Side-chain recognition between a nanobody and an AbiEi antitoxin

The target was an Acinetobacter transcriptional regulator, the AbiEi antitoxin of a type IV toxin-antitoxin system: MLNIAKAVQERVKEFHLGHVFSVDEFKQLGKVEAVYQELHRLNEEGVINRIQHGVYYKPEPNRMLKGRYLSPDVYEVVKVIAEKNGELIQVHGGMAANRLKLSTQVPVMAVFYTSGNSREFSIGGTQVRLLHTKNSKFFQYPFNSRVGMAISALLFLGKESVDLNMVKKLEKTLTSEEWILLYQSSLPAWLHKLLDDQKTKFYF

The starting binder was a nanobody of 116 residues: EVQLVESGGGLVQAGGSLRLSCAASGSIFSLNIVGWYRQAPGKQRVVVASINPGGNTLYSNSVKGRFTISRDNAKNTVYLQMNSLKPEDTAVYYCWLITPSAEKYWGQGTQVTVSS

Co-folded model of the target and the binder:
């Protein structure tokens, strides 16, 4: 007979500190209520911390603040939530523009596009907002990838704000491979035209 | 892991044609951009052509109108039809694949030599 509690314990032991995971990590065990009972017990013991229903992390001690723990990585938490719910996600265009050095504005909250319902929640004191969109162009590439963020930023900034200087900055930021991915992506006509006007980098 | 195996290179007279093939291992071929780079003696490796999952193509200016890239997703194969070959087309041609995560894979290369 499979010992669910022991299987969960041994798997959690293998996780690195700071690892974010969902109940889906254990779906192959087939006894979801027993998995939840053991995760609850490990949470009560402080072996893991619950972020929301079915989503947990293995706490990492803060080396500078004795007795305190580092907050979980917001991007990893959102990734795990999306995977658990079968949602597509991408970094919101404002955040993406900042991370790609296209904007100097520093976001106060973490914002993401989702194929699911719009919602807000808190992760370790950081406000997180998921914004629904039907525009599949935001989901062409993996979450938090540079090409995915480039599309997110450019679509968010829009036709009236994106110019050749911005495209030149982006070309310098992206690798040649990432640039090829961007150029051959599904994009609005105005953006494809603008990329055509900038001489593309096809050399190593 | 993805592995790429080129074939179809060789010696041809100027004005002639060759067809390069590149077979890819792995069921994810249909999700990737695939294409061809070439490296002439003493020069940098440069893009020749690429084709995305949807069939959209990109050609370097030096080959546009003479070369045609195509893909057969059922056979995990990309082709380069090279017509009206010139001595300047002499190079090692590399099959190339990039995933949506920007992971890059290269073939071993196949020599194309165009004599005058």
């Amino acid at each position: 007979m499979l010992n669910i509690a022991k299987a969960v314990q041994e798997r959690v032991k293998e996780f690195h500190l700071g690892h974010v995971f969902s109940v889906d990590e254990f779906k192959q065990l087939g006894k979801v209520e027993a998995v939840y009972q053991e995760l609850h017990r490990l949470n009560e013991e402080g072996v893991i911390n619950r972020i929301q229903h079915g989503v947990y992390y293995k706490p990492e001690p803060n080396r500078m603040l004795k007795g305190r723990y580092l907050s979980p990585d917001v991007y990893e938490v959102v990734k795990v939530i999306a995977e658990k719910n079968g949602e597509l996600i991408q970094v919101h265009g404002g955040m993406a523009a900042n991370r790609l050095k296209l904007s100097t504005q520093v976001p106060v909250m973490a914002v993401f596009y989702t194929s699911g319902n719009s919602r807000e929640f808190s992760i370790g004191g950081t406000q997180v907002r998921l914004l629904h969109t039907k525009n599949s162009k935001f989901f062409q590439y993996p979450f938090n990838s540079r090409v995915g963020m480039a599309i997110s930023a450019l679509l968010f900034l829009g036709k009236e704000s994106v110019d050749l200087n911005m495209v030149k900055k982006l070309e310098k930021t992206l690798t040649s491979e990432e640039w090829i991915l961007l150029y051959q992506s599904s994009l609005p006509a105005w953006l494809h035209k603008l990329l055509d006007d900038q001489k593309t980098k096809f050399y190593f | 892991e993805v592995q790429l195996v080129e074939s179809g290179g060789g010696l041809v007279q100027a004005g002639g044609s060759l067809r390069l093939s590149c077979a890819a291992s792995g069921s994810i071929f249909s999700l990737n951009i695939v294409g061809w780079y070439r490296q002439a003696p003493g020069k940098q490796r440069v893009v020749v052509a690429s084709i995305n999952p949807g069939g959209n193509t990109l050609y370097s200016n030096s080959v546009k109108g003479r070369f045609t890239i195509s893909r057969d997703n059922a056979k995990n194969t990309v082709y380069l039809q090279m017509n009206s070959l010139k001595p300047e087309d002499t190079a090692v041609y590399y099959c190339w694949l990039i995933t949506p995560s920007a992971e890059k894979y290269w073939g071993q290369g196949t020599q194309v030599t165009v004599s005058s």

The site comprised a helical stretch of the target, where I180, L181 and Y183 lay among the polar E177, E178 and Q184, and loop segments from Q140 to P142 and F202 to F204. The nanobody's CDR1 and CDR3 loops packed against the helix, CDR2 hydrogen-bonded to Q184, and the framework met F202 and Y203. Numbering is sequential along each chain and follows no antibody scheme.

All structures and binding effects described here were predicted by computation, and none was measured. Each design was made from the current lead, initially the starting nanobody, and compared with it. Mutations were carried forward only when a design took the lead.

1. Mutation of I to N at position 98, in CDR3, lowered predicted affinity sharply. I98 had packed against target E177 and L181, whereas the variant could not be placed with confidence. A polar amide was probably a poor partner for L181 and the hydrocarbon stem of E177.

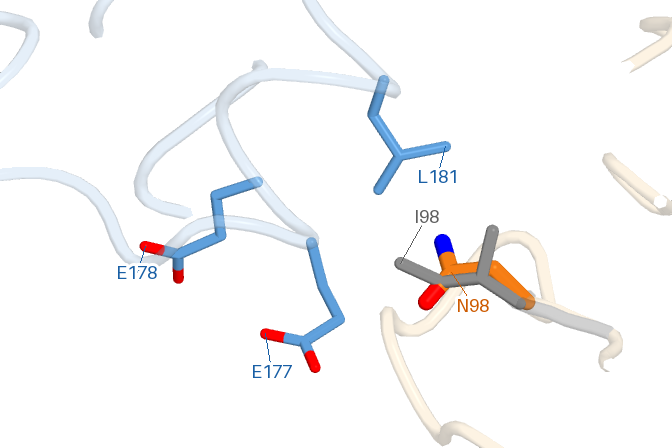
I to N at position 98, overlaid on the earlier pose, with the old side chain gray, the new one orange, and target E177, E178 and L181 blue. Each close-up shows one of several predicted models, with close polar atoms joined by dashes; the text goes by what most predictions agree on, which may be fewer bonds.

2. With N to D at position 56 and P to F at position 100, predicted affinity was far lower. The backbone of N56 in CDR2 had hydrogen-bonded to target Q184, and P100 in CDR3 had rested against target Y141. No reliable complex emerged, and the effects of added charge and added bulk could not be separated.

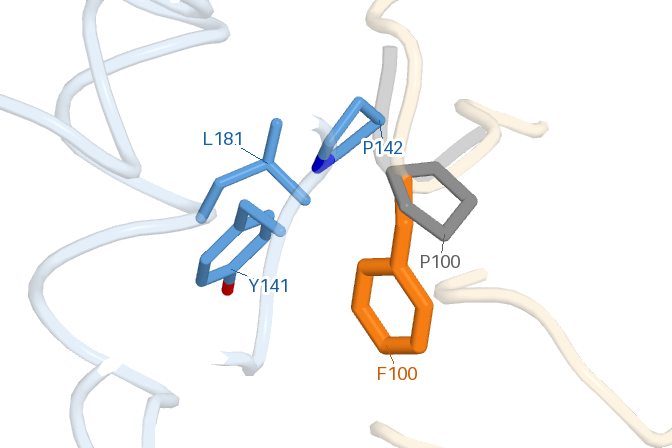
P to F at position 100, with target Y141, P142 and L181.

3. Changing I to T at position 98 made predicted affinity fall steeply and left the binding geometry uncertain. Threonine kept isoleucine's branching but was shorter and carried a hydroxyl, suggesting that packing against target E177 and L181 needed more nonpolar surface.

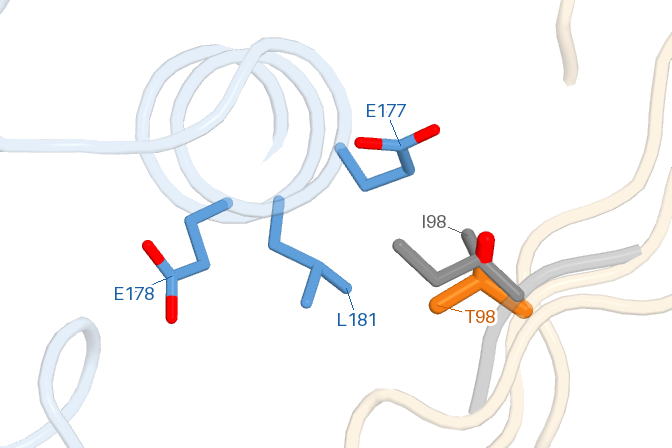
I to T at position 98, overlaid on the earlier pose beside target E177, E178 and L181.

4. On mutation of I to L at position 98, predicted affinity rose. L98 kept the contacts with target E177 and L181 and also reached I180. Moving the branch one carbon outward apparently fitted the same hydrophobic volume more closely to the helix. This design became the current lead.

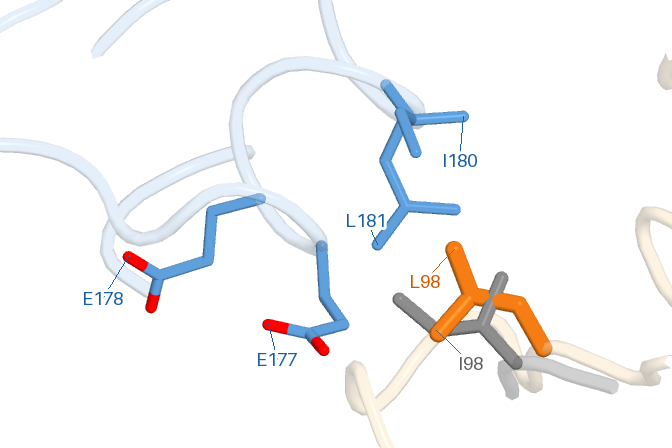
I to L at position 98, with target E177, E178, I180 and L181.

5. Combining I to K at position 33 with N to L at position 56 gave much lower predicted affinity. I33, in CDR1, had lain against target I180, L181 and Q184, while the N56 backbone bonded to Q184. The variant had no dependable pose. A charge on that largely nonpolar patch was a plausible cause, though this pair alone could not establish it.

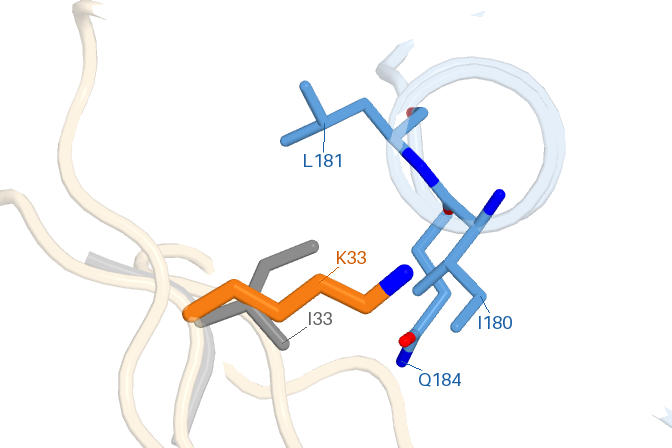
I to K at position 33, overlaid on the earlier pose beside target I180, L181 and Q184.

6. Mutation of L to G at position 58, in CDR2, lowered predicted affinity. Leucine had spanned target Y183, Q184 and F202, whereas glycine made no lasting contact. Removing the side chain probably cost useful packing against the two aromatic residues.

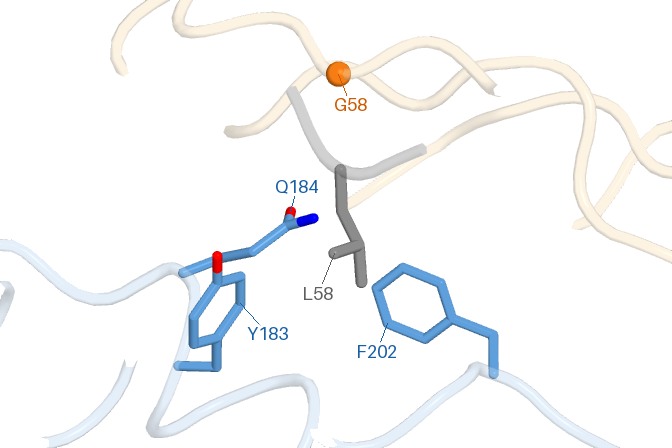
L to G at position 58, with target Y183, Q184 and F202.

7. By itself, N to L at position 56 left predicted affinity essentially unchanged. The hydrogen bond to target Q184 came from the binder's backbone and survived, and added packing against Q184 brought no clear gain. This pointed to K33 as the main liability in design 5.

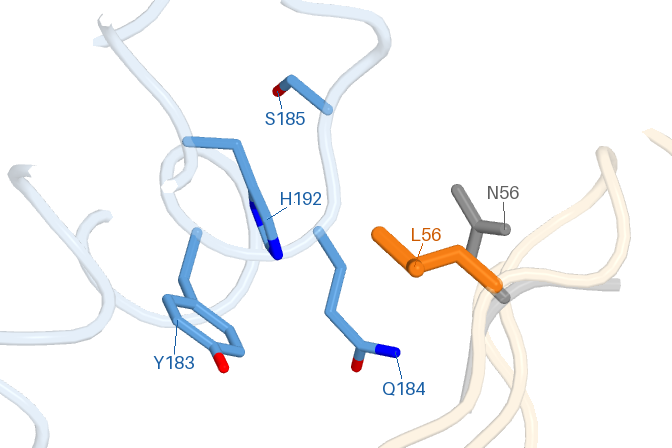
N to L at position 56, with target Y183, Q184, S185 and H192.

8. When L was changed to F at position 98, predicted affinity fell sharply. Leucine's fit against target E177, I180 and L181 gave way to an unresolved arrangement. Hydrophobicity alone seemed insufficient, with the rigid ring probably too large for the space.

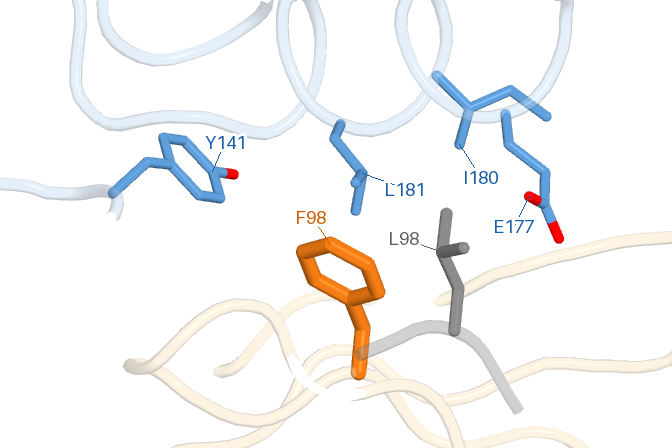
L to F at position 98, with target Y141, E177, I180 and L181.

9. With I to L at position 28 and N to S at position 56, predicted affinity stayed about level. Position 28, in CDR1, had no persistent target contact before or after. S56 preserved the backbone bond to target Q184, again suggesting latitude in that side chain.

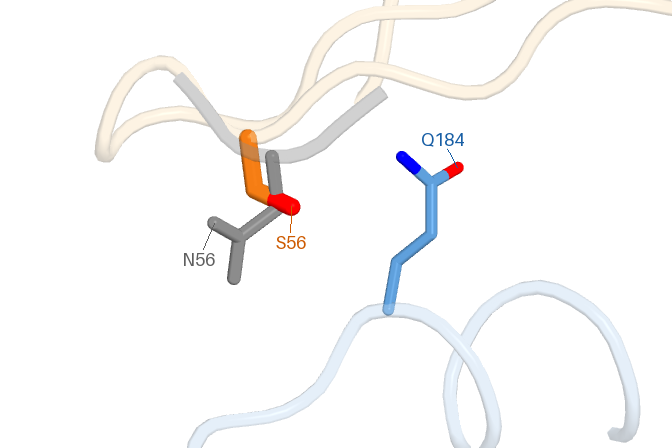
N to S at position 56, with target Q184.

10. Mutation of A to G at position 102, in CDR3, gave far lower predicted affinity and no trustworthy pose. Alanine had only grazed target E177, E178 and L181, so contacts did not explain the size of the loss. Glycine may have loosened the loop.

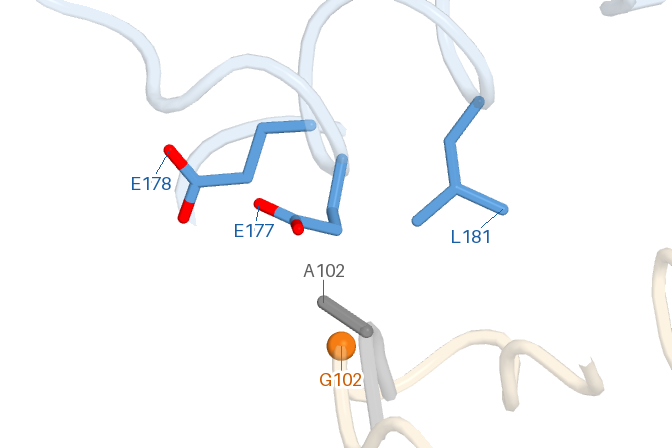
A to G at position 102, with target E177, E178 and L181.

11. After S to R at position 50 and K to L at position 104, predicted affinity fell steeply. S50 in CDR2 had hydrogen-bonded to target Q184, and K104 in CDR3 had formed a salt bridge with target E177. The variant could not be positioned reliably. Crowding by arginine, loss of the bridge, or both could have been responsible.

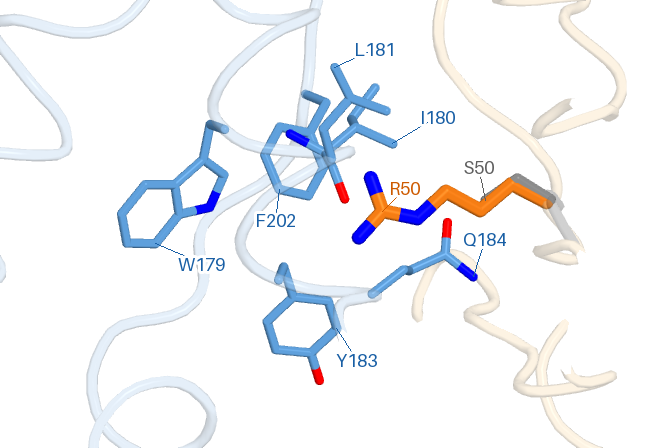
S to R at position 50, overlaid on the earlier pose near target I180, Y183, Q184 and F202.

12. Changing L to Q at position 58 made little difference to predicted affinity, although glutamine only brushed target Y183, Q184 and F202, where leucine had packed. Given the glycine result, a side chain of sufficient length may have mattered more than strict hydrophobicity.

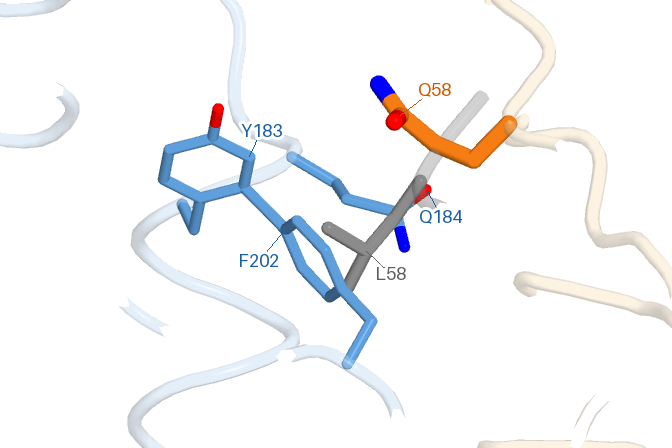
L to Q at position 58, with target Y183, Q184 and F202.

13. For A to K at position 102, predicted affinity was much lower. Alanine's light contacts had included the acidic target residues E177 and E178, yet lysine yielded no credible complex. The position may have lacked room for a long side chain, even one of complementary charge.

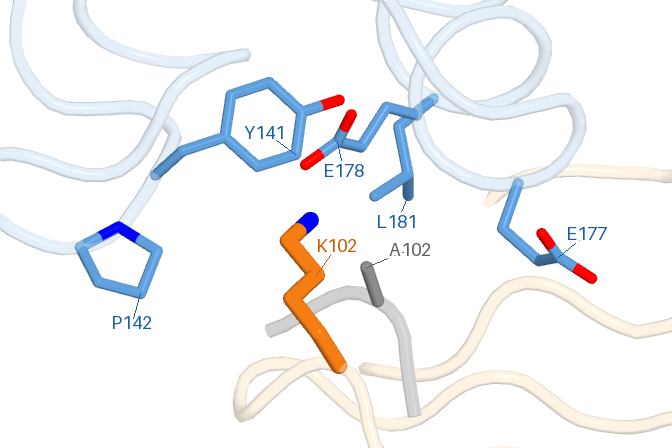
A to K at position 102, overlaid on the earlier pose near target Y141, E177, E178 and L181.

14. Together, L to P at position 98 and T to M at position 99 greatly lowered predicted affinity. P98 retained only target L181, and M99 lost threonine's faint contact with it. The nanobody shifted: its I33 and W96 left target I180, while its V47 reached I180 and its S50 gained a backbone hydrogen bond with target Q184. Proline may have distorted CDR3, but neither mutation was tested alone.

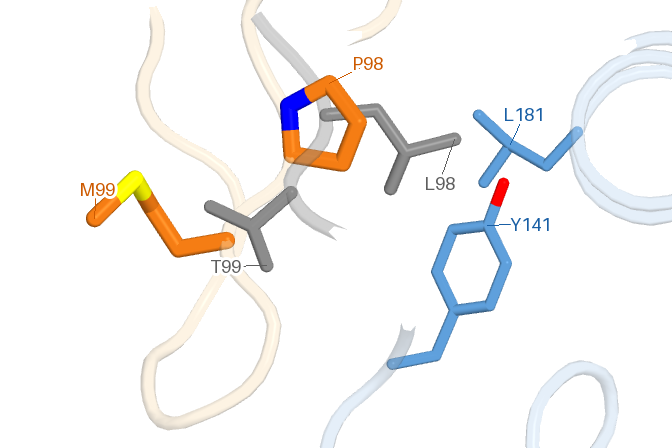
L to P at position 98 and T to M at position 99, with the old binder overlaid on the new pose beside target Y141 and L181.

15. With P to A at position 100 and K to M at position 104, predicted affinity was higher. A100 still met target Y141. M104 gave up the salt bridge but stayed against target E177 and reached F204, while binder I33 lost contact with target I180. Methionine's nonpolar packing may have outweighed these losses, though alanine could also have contributed. This design became the current lead.

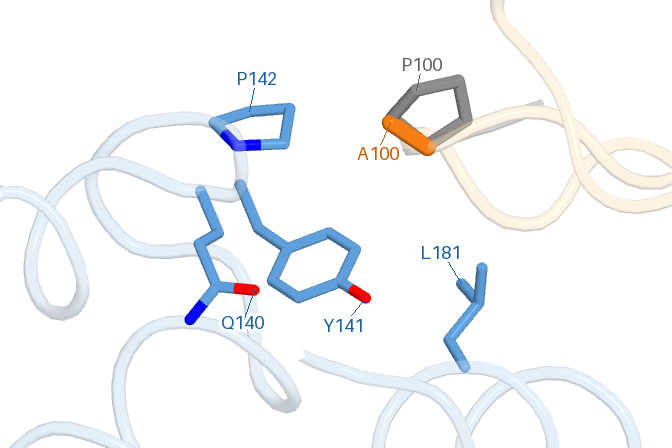
P to A at position 100, with target Q140, Y141, P142 and L181.

16. Pairing I to L at position 51 with L to V at position 58 lowered predicted affinity. Position 51, in CDR2, remained in marginal contact with target Q184. V58 kept target Y183 but lost Q184 and F202, and binder N56 exchanged its backbone bond to Q184 for another hydrogen bond. Valine's shorter reach was a possible, unisolated cause.

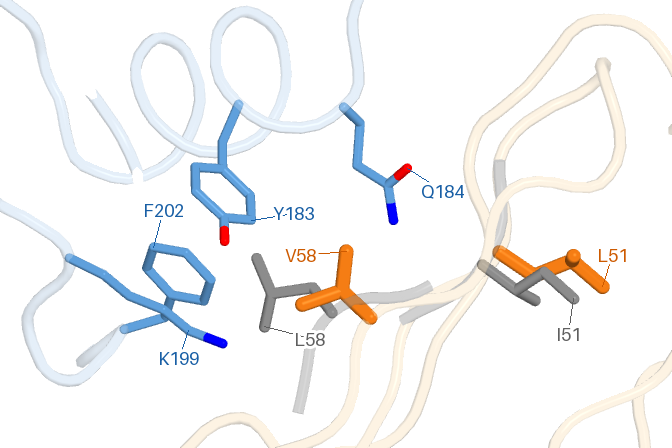
L to V at position 58 and I to L at position 51, with target Y183, Q184, K199 and F202.

17. With L to S at position 58 and A to V at position 102, predicted affinity fell. V102 packed more fully than alanine against target E177, E178 and L181. However, S58 retained only target Y183, and binder N56 lost its backbone bond to target Q184. The CDR2 losses seemingly exceeded any benefit from valine.

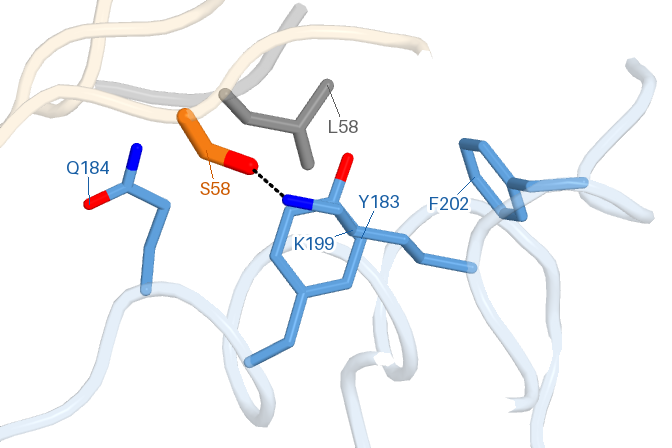
L to S at position 58, with target Y183, Q184, K199 and F202.

18. Mutation of I to V at position 33 and L to Q at position 58 gave far lower predicted affinity. V33 lost target L181 and Q58 lost target F202. A backbone bond with target Q184 disappeared at binder N56 and appeared at S50, and binder K64 approached the like-charged target K199. Glutamine's tolerance in design 12 cast suspicion on V33, although the lead had since changed.

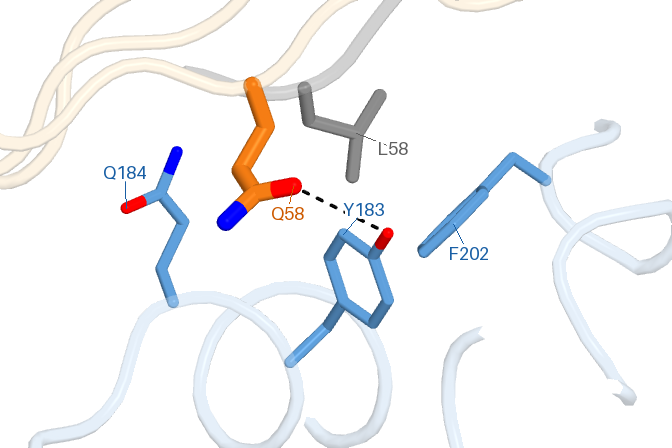
L to Q at position 58, beside target Y183, Q184 and F202.

Design 15, carrying L98, A100 and M104, was the best overall: EVQLVESGGGLVQAGGSLRLSCAASGSIFSLNIVGWYRQAPGKQRVVVASINPGGNTLYSNSVKGRFTISRDNAKNTVYLQMNSLKPEDTAVYYCWLLTASAEMYWGQGTQVTVSS

Its predicted affinity was far higher than that of the starting nanobody, and its interface was modelled with moderate confidence.

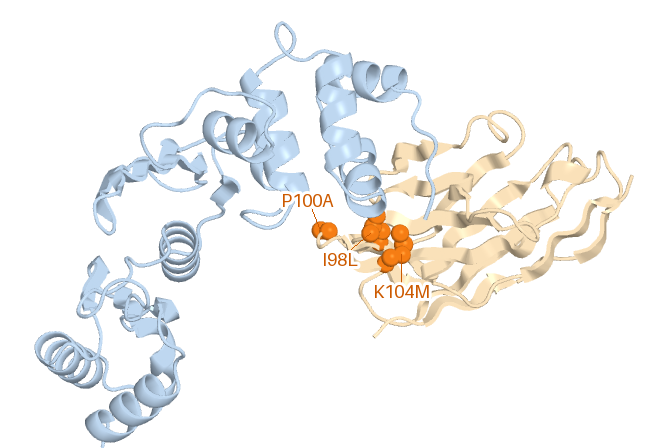
The final complex, with the target pale blue, the binder pale orange and the mutated side chains as orange spheres.

The predictions favored a binder that covered the target helix with closely fitted nonpolar side chains. Leucine was preferred at binder position 98, against target E177, I180 and L181, and was accompanied by binder I33 and W96. Binder A100 and M104 were favored as a pair, meeting target Y141 and F204 respectively. Binder S50, N52 and the backbone of position 56 hydrogen-bonded with target Q184, while L58 reached target Y183 and F202. The unmutated framework residues Y37 and Q44 to V47 held the target's aromatic tail through packing and backbone hydrogen bonds.

The predictions disfavored polar or aromatic replacements at binder position 98, lysine at 33, glycine or lysine at 102, and glycine, or probably other short side chains, at 58. Position 56 tolerated leucine and serine. Near the target's E177 and E178, predicted affinity appeared to depend more on fit than on complementary charge.